The binder, an antibody Fv, covers a surface of BolA-like protein that runs from the N-terminal helix through a loop into a strand, and extends to a short central helix, its adjoining loop and the C-terminal helix. All structures and effects described here come from computation, and none has been confirmed by experiment.

Target sequence: MSLKAKLEEALTKALKPTFLELIDQSGGCGPSFVIKIVSKQFTNVKLLERHRMVNSAIAEHMPLIHSVSMKCKTPEEFHTETQNM

Starting Fv: VH: EVQLVESGGGLVQPGGSLRLSCAASGYSLKFSWVNWVRQAPGKGLEWVGDIYPSTGVTNYNQNFKDRFTISRDKSKNTAYLQMNSLRAEDTAVYYCARGGLNPIRARALEYWGQGTLVTVSS VL: DIQMTQSPSSLSASVGDRVTITCRASESIIRNGVNDLNWFQQKPGKAPKLLIYSASKLLSGVPSRFSGSGSGTDFTLTISSLQPEDFATYYCHQDYDSYWAFGQGTKVEIK

Modelled complex:
């Protein structure tokens, strides 16, 4: 199972997302990902803590990762954005 | 419209196996967990487990102790419930259900199929 | 696992009565101010129908005589004026953790 698939599995189990997308930006520098995740568990949670929740979910795999960036939204935040497109 | 249709129910002997299907139409899998819920005759609702079709991640009610396996086929927009080592107490109507299309209600079971009956008897 | 206990198991009431059904979770099911509790109605031979999500939010198309309240571990479904079509079994359900659970159900019978 690929590193991407392992990250997807970990995030799905930990955060029960309603939207999850990992963009693989890996190159010669090693595994790199952009994580877009929507979870009810982020409701009323400040951005720094959302990032900590994501990092905690993937902590087991972090030694294999060169870089990760993330966008963490509540269902309400995500819904509002899609209505404004 | 969103539709869920269960199939594969029937009569099976104790110790047997059966695979149920939940065919879905009219929705995006990205916003749903697909759930199996059963109801024995005259009894309450019992959650069996779920699957997130995008990643295949599953969770199970411990009462089934590895006898049941949930899977999916993304190309057919279908989830499955494989039931093994069936017992008389597994006799029930089996429903599939999913959350709402609105991300806000994506964990509430807004849409249900009509159910499929499984009878386990000798 | 979080267990859900409903009370009463059954009740009989007249049309026009105010009916209350309680649901208790074995552990708190509130996260960051949001209660992960849903209420369902089920009529004989039919699939369950969602009435209320997040403890108190009424699904579109559900009559306003239905309301939900409570927080943490103790929740209530109220029917303010019982109608003949409200004869059904009602279930609470938690979607808080990875292992979901329904209450045992409350059968409401019209006198």
């Amino acid at each position: 199972m690929s590193l991407k698939a392992k990250l997807e599995e970990a995030l799905t189990k930990a955060l029960k997302p309603t939207f999850l997308e990992l963009i693989d930006q890996s190159g010669g520098c090693g595994p790199s990902f952009v994580i877009k995740i929507v979870s009810k568990q982020f409701t009323n949670v400040k951005l720094l803590e959302r990032h900590r929740m994501v990092n905690s979910a993937i902590a087991e795999h972090m030694p294999l990762i060169h870089s990760v960036s993330m966008k963490c939204k509540t269902p309400e935040e995500f819904h509002t954005e899609t209505q404004n497109m | 419209e969103v539709q869920l249709v269960e199939s594969g129910g029937g009569l099976v002997q104790p110790g047997g196996s059966l695979r149920l299907s939940c065919a879905a139409s009219g929705y995006s899998l990205k916003f749903s967990w697909v759930n199996w819920v059963r109801q024995a005759p005259g009894k309450g609702l019992e959650w069996v487990g779920d699957i997130y079709p995008s990643t295949g991640v599953t969770n199970y009610n411990q009462n089934f102790k590895d006898r049941f396996t949930i899977s999916r086929d993304k190309s057919k927009n279908t989830a499955y419930l494989q039931m093994n080592s069936l017992r008389a107490e597994d006799t029930a109507v089996y429903y599939c259900a999913r959350g709402g299309l609105n991300p806000i209600r994506a964990r509430a079971l807004e849409y249900w199929g009509q159910g499929t009956l499984v009878t386990v008897s000798s | 696992d979080i267990q859900m206990t409903q009370s009463p198991s059954s009740l009989s009431a007249s049309v026009g009565d105010r009916v209350t059904i309680t649901c208790r979770a074995s552990e708190s099911i509130i996260r960051n101010g949001v209660n992960d509790l849903n209420w369902f109605q089920q009529k004989p031979g039919k699939a369950p129908k969602l009435l209320i999500y997040s403890a108190s939010k009424l699904l579109s198309g559900v009559p306003s005589r239905f309301s939900g309240s409570g927080s943490g571990t103790d929740f209530t479904l109220t029917i303010s004026s019982l109608q003949p079509e409200d004869f059904a079994t009602y279930y609470c359900h938690q979607d808080y953790d990875s292992y979901w659970a329904f209450g045992q159900g409350t059968k409401v019978e019209i006198k």

Numbering is sequential along each chain rather than by an antibody scheme. Binder residues are marked heavy or light, and all others belong to the target. Each design is made from, and compared with, the parent, meaning the best design up to that point.

Heavy D50Q, in CDR-H2, produces looser predicted binding than the parent. The aspartate forms a salt bridge with target K16, whereas the neutral glutamine makes no lasting contact. Light D97 takes up a bridge to K16 and heavy R107 no longer lies near that like charge, but light D95 loses its bridge to target K40. The rearrangement apparently fails to replace the original pairing, and D50 is retained.

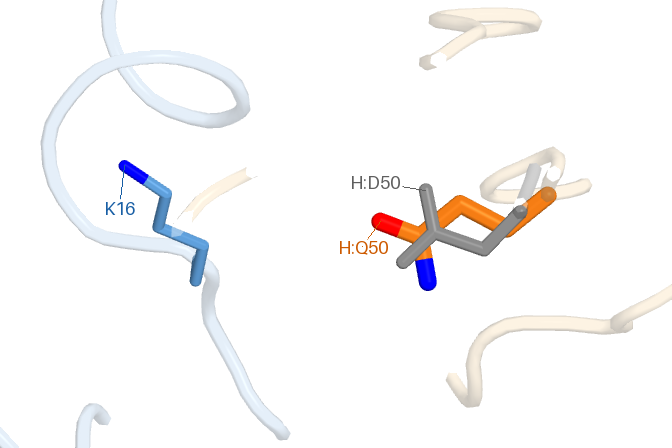
Heavy D50Q beside target K16, with the old side chain in gray, the new one in orange and the target in blue. Each close-up shows one of several predicted models, with close polar atoms joined by dashes; the discussion ignores those that don't recur across predictions.

When light W100D is applied in CDR-L3, contact with the target should strengthen. The tryptophan has no persistent contact, and the aspartate only grazes target K16, while heavy N102 comes to rest against target H79. Extra negative charge near the lysine may help, although no new salt bridge appears. This design becomes the parent.

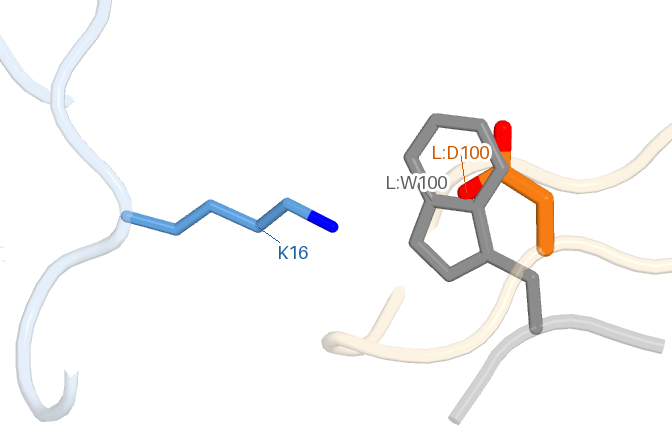
Light W100D beside target K16.

The predicted consequence of light D36F, in CDR-L1, is greatly weakened binding. The phenylalanine lies against target K40 but cannot reproduce the aspartate's salt bridge, and the bridge from light D95 to the same lysine also disappears. A bulky nonpolar ring seems a poor neighbor for this charged group. The parent stands.

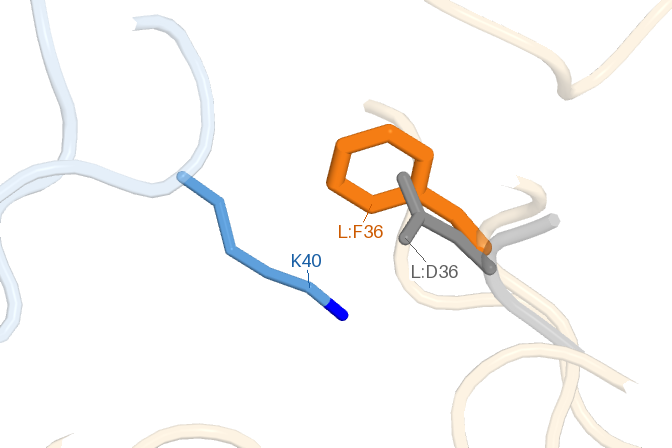
Light D36F beside target K40.

Heavy N102G with light D95K produces much looser predicted binding. In the parent, heavy N102 in CDR-H3 touches and hydrogen-bonds to target H79, and light D95 in CDR-L3 pairs with target K40. The mutant cannot be placed reliably on the target. Glycine removes a side chain and lysine sets a positive charge against K40, so either could be responsible. Neither is kept.

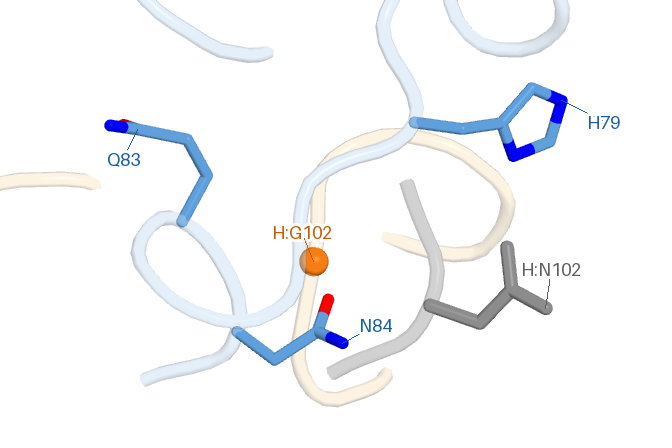
Heavy N102G with target H79, Q83 and N84.

With heavy V57Q in CDR-H2, the modelled interaction should weaken sharply. Valine sits against target E9, T12 and K13 on the N-terminal helix, and glutamine keeps T12 and K13 but loses E9. The compact, branched valine probably fits this helical face better than a long polar side chain does, and it stays.

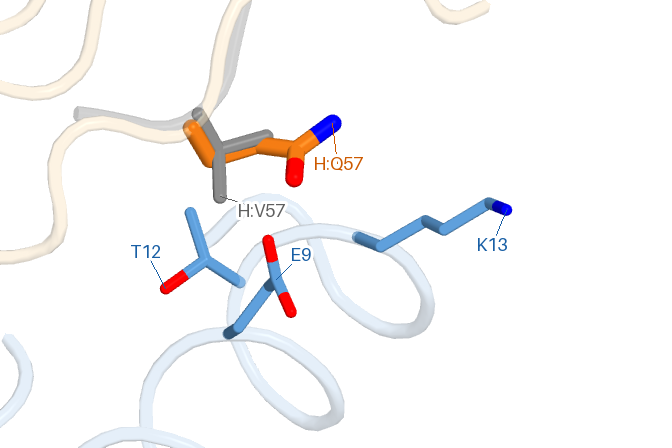
Heavy V57Q with target E9, T12 and K13.

The expected consequence of heavy V57A with light N32S is a large loss of binding. Alanine reaches only target T12, and heavy Y52 slips off target P17. In CDR-L1, serine preserves the asparagine's hydrogen bond to the backbone of target T43 and touches N44, but the bond from its own backbone to N44 is lost. New links from the heavy T58 backbone to target K13 and from light D100 to K16 do not compensate. Reduced coverage of the helix is a plausible cause, though the mutations are not separated here. Both are discarded.

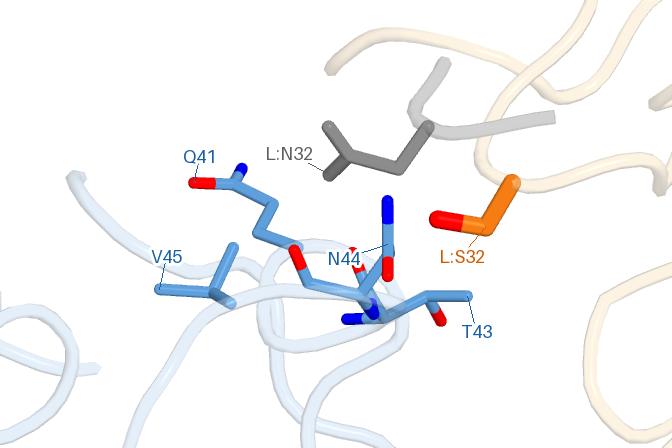
Light N32S with target Q41, T43, N44 and V45.

Heavy F31N, in CDR-H1, produces tighter predicted binding than the parent. The phenylalanine rests on target F19. Asparagine keeps that contact and adds a hydrogen bond to the backbone of target L20. An accessible strand backbone offers polar groups that an amide can engage and a phenyl ring cannot, which likely explains the gain. N31 is carried forward.

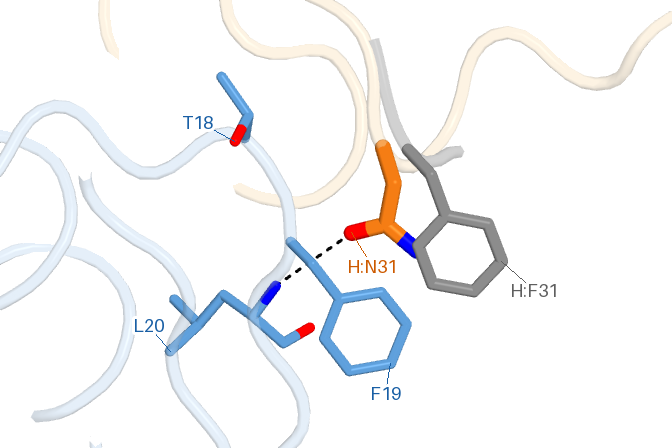
Heavy F31N with target T18, F19 and L20.

When heavy N31S is applied at the same position, predicted binding weakens. Serine gives up both F19 and the L20 hydrogen bond and merely brushes target T18. Heavy Y52 also loses target P17, and heavy R107 loses T18. Polarity alone appears insufficient, since serine seems too short to span the gap. The parent keeps asparagine.

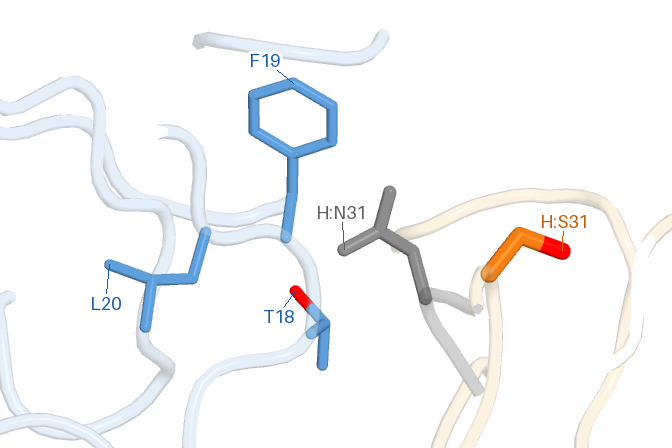
Heavy N31S with target T18, F19 and L20.

The computed consequence of heavy I104R with light N32S is weakened binding. Arginine retains the isoleucine's contacts with target E76 and H79 on the C-terminal helix and adds a salt bridge to E76. Serine here reproduces the asparagine's contacts with target T43 and N44. These contacts do not explain the decline, and it cannot be assigned to either mutation. The pair is dropped.

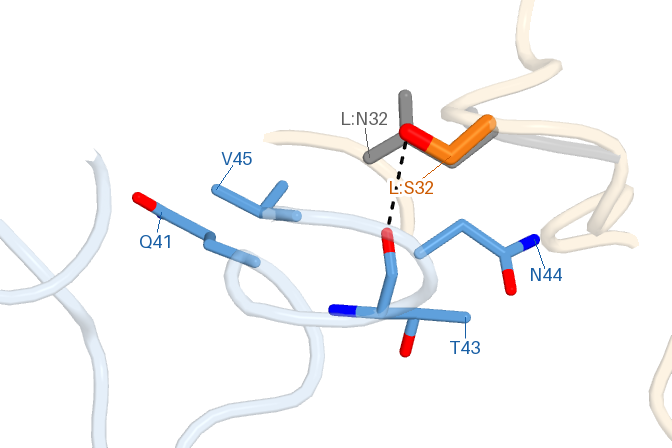
Light N32S with target Q41, T43, N44 and V45.

Heavy N102E produces looser modelled binding than the parent. Asparagine lies against target H79, while glutamate finds no stable partner. The longer, charged side chain may be poorly suited to a helix that already carries the acidic E76. N102 remains.

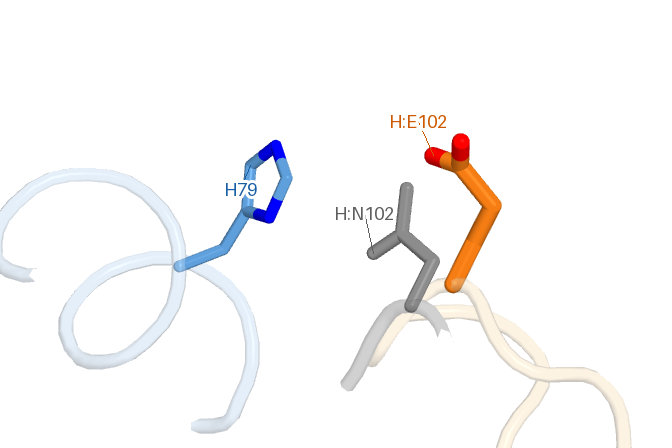
Heavy N102E beside target H79.

When light D36K is applied, contact with the target should weaken severely. The aspartate touches target K40 and forms a salt bridge with it, whereas the lysine variant yields no dependable model of the complex. Repulsion between the lysines is the likely cause, and would fit the earlier result for the design containing light D95K. The parent is unchanged.

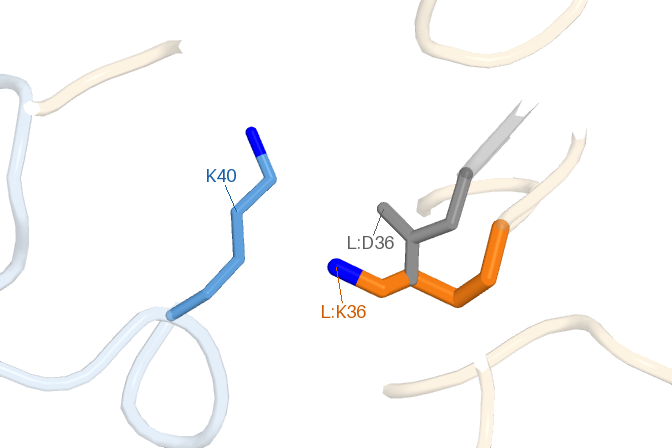
Light D36K beside target K40.

The predicted consequence of heavy T55I with heavy I104L is much weaker binding. In CDR-H2, threonine touches target E8 and T12 and hydrogen-bonds to T12. Isoleucine, which has no hydroxyl, leaves T12 and lies against E8 and L20. Leucine at heavy 104 keeps target E76 but trades H79 for P75. The heavy T58 backbone gains a bond to target K13, while heavy N31 loses its bond to L20 and heavy Y52 loses P17. The lost hydrogen bonds may account for the drop, but this design alone cannot apportion it. Neither mutation is adopted.

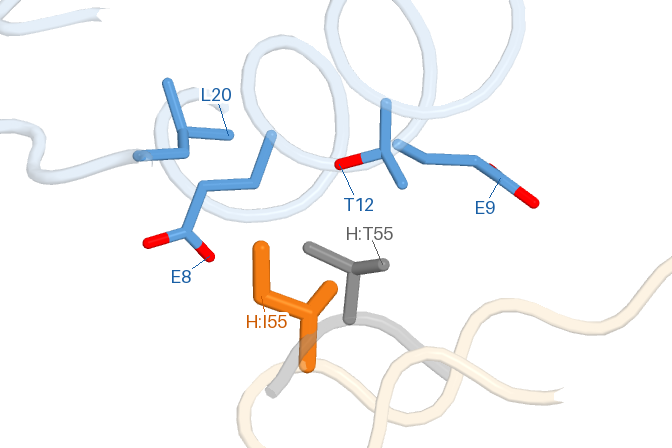
Heavy T55I with target E8, E9, T12 and L20.

Heavy P53V with heavy A108V produces tighter predicted binding. Neither position, in CDR-H2 and CDR-H3 respectively, holds a contact with the target before or after. Elsewhere, heavy P103 loses target P75, light N32 no longer rests against N44, and the light S98 backbone loses a hydrogen bond to K16. The contacts therefore do not explain the gain. A change in loop shape or support is possible, but neither valine can be credited alone. Both enter the parent.

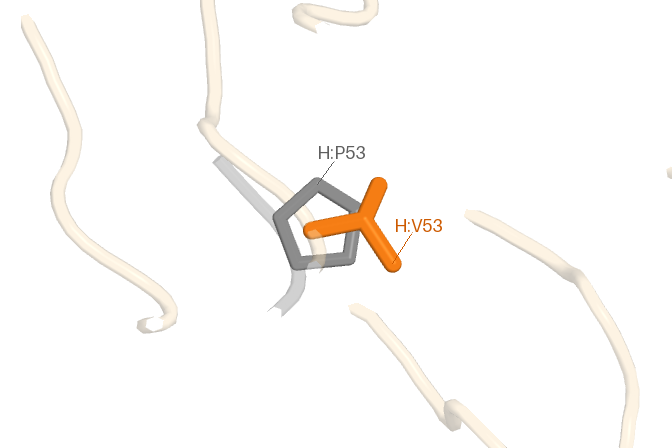
Heavy P53V, with no target residue near enough to be drawn.

With light D36S, modelled binding should persist essentially unchanged. A hydrogen bond from serine to target K40 replaces the salt bridge. Set beside the phenylalanine and lysine variants, this suggests that the position needs a small polar partner for K40, with a negative charge being optional. As there is no clear gain, D36 stays.

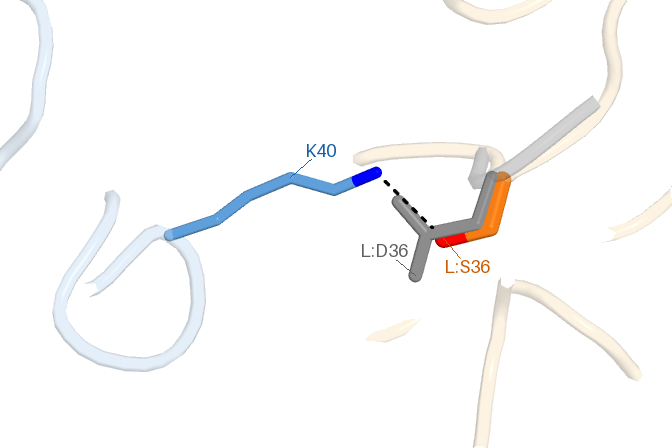
Light D36S beside target K40.

The expected consequence of heavy W33R, in CDR-H1, is greatly weakened binding. Tryptophan lies across target T12 and K16 and hydrogen-bonds to the backbone of P17, and arginine sustains none of this. The heavy D50 bridge to K16 breaks, as do the bonds from heavy N31 and Y52 to the L20 backbone. Heavy Y52 instead meets K16, and heavy T58 and N59 bond to target K13. The flat indole probably organizes this region in a way that a flexible cation beside K16 cannot. W33 is retained.

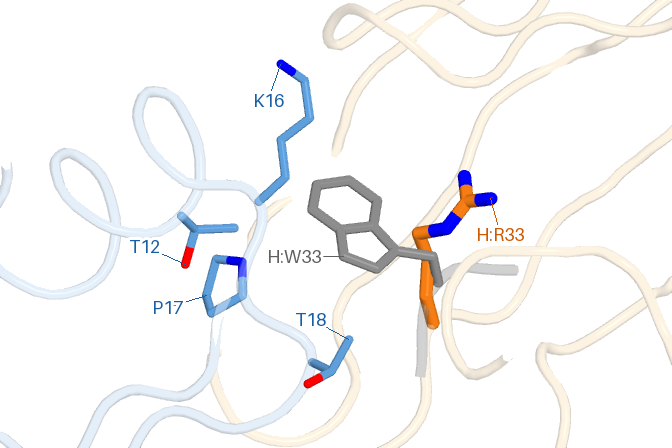
Heavy W33R with target T12, K16, P17 and T18.

Heavy I104L on its own produces predicted binding about equal to the parent's. Leucine touches target E76 and H79 just as isoleucine does, so the site appears to accept either aliphatic shape. This points to heavy T55I as the likelier cause of the earlier paired loss, although the parent has since changed. Isoleucine is kept.

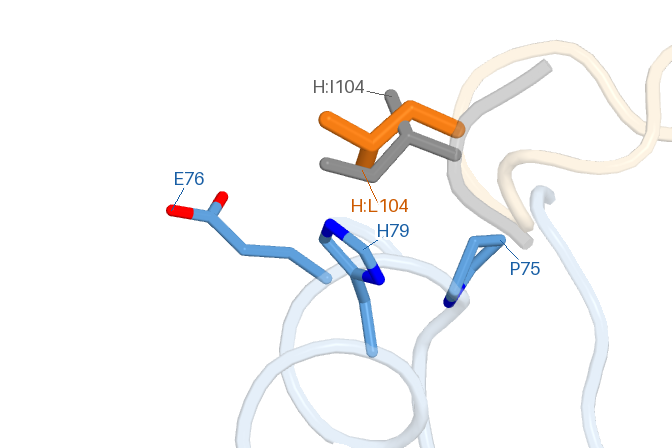
Heavy I104L with target P75, E76 and H79.

When heavy V57L and heavy N59Q are applied together in CDR-H2, predicted binding weakens markedly. Leucine keeps the valine's contacts with target E9, T12 and K13, and glutamine, like asparagine, only skims K16. Heavy I104 gains target P75, but the heavy D50 salt bridge to K16 is lost. The longer side chains may disturb that pairing, though their separate effects are unknown. Both are set aside.

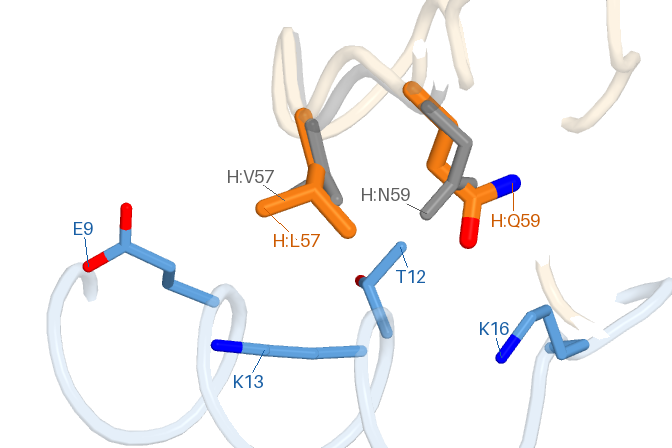
Heavy V57L and heavy N59Q with target E9, T12, K13 and K16.

The best design overall carries light W100D and heavy F31N, P53V and A108V. It is predicted to bind far better than the starting Fv, and its interface is modelled with confidence.

Final Fv: VH: EVQLVESGGGLVQPGGSLRLSCAASGYSLKNSWVNWVRQAPGKGLEWVGDIYVSTGVTNYNQNFKDRFTISRDKSKNTAYLQMNSLRAEDTAVYYCARGGLNPIRARVLEYWGQGTLVTVSS VL: DIQMTQSPSSLSASVGDRVTITCRASESIIRNGVNDLNWFQQKPGKAPKLLIYSASKLLSGVPSRFSGSGSGTDFTLTISSLQPEDFATYYCHQDYDSYDAFGQGTKVEIK

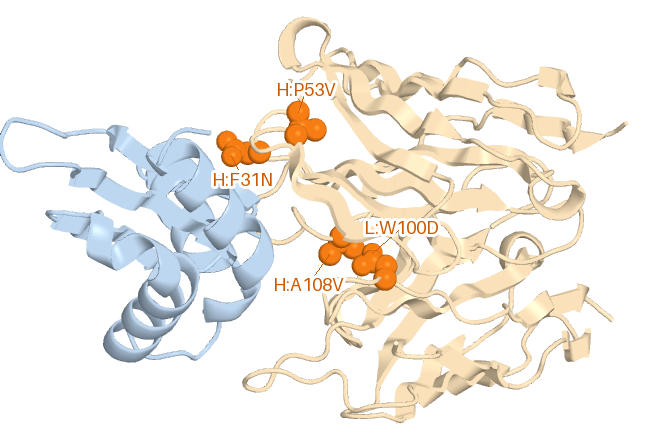
The whole final complex, with the target in pale blue, the binder in pale orange and side chains that differ from the start as orange spheres.

The predictions favor a binder that meets the target's lysines with acidic or small polar groups. Target K16 is best served by aspartate at heavy 50 and tryptophan at heavy 33, with aspartate preferred to tryptophan nearby at light 100. Target K40 pairs with light D95 and accepts aspartate or serine at light 36. On the N-terminal helix, the models favor compact side chains: valine at heavy 57 and the hydrogen-bonding threonine at heavy 55. On the strand, they favor asparagine at heavy 31, which reaches both F19 and the L20 backbone. The C-terminal helix suits asparagine at heavy 102 and isoleucine or leucine at heavy 104. Light N32 holds the loop around T43, and the valines at heavy 53 and 108 are favored as a pair without touching the target.

The changes to avoid, by these predictions, are positive charge beside K16 or K40, an aromatic ring at light 36, a shorter side chain at heavy 31, glutamate at heavy 102, and alterations that break the heavy D50 salt bridge. Replacing heavy V57 also appears risky, as every design that does so is computed to bind much more weakly, although only glutamine is tested alone.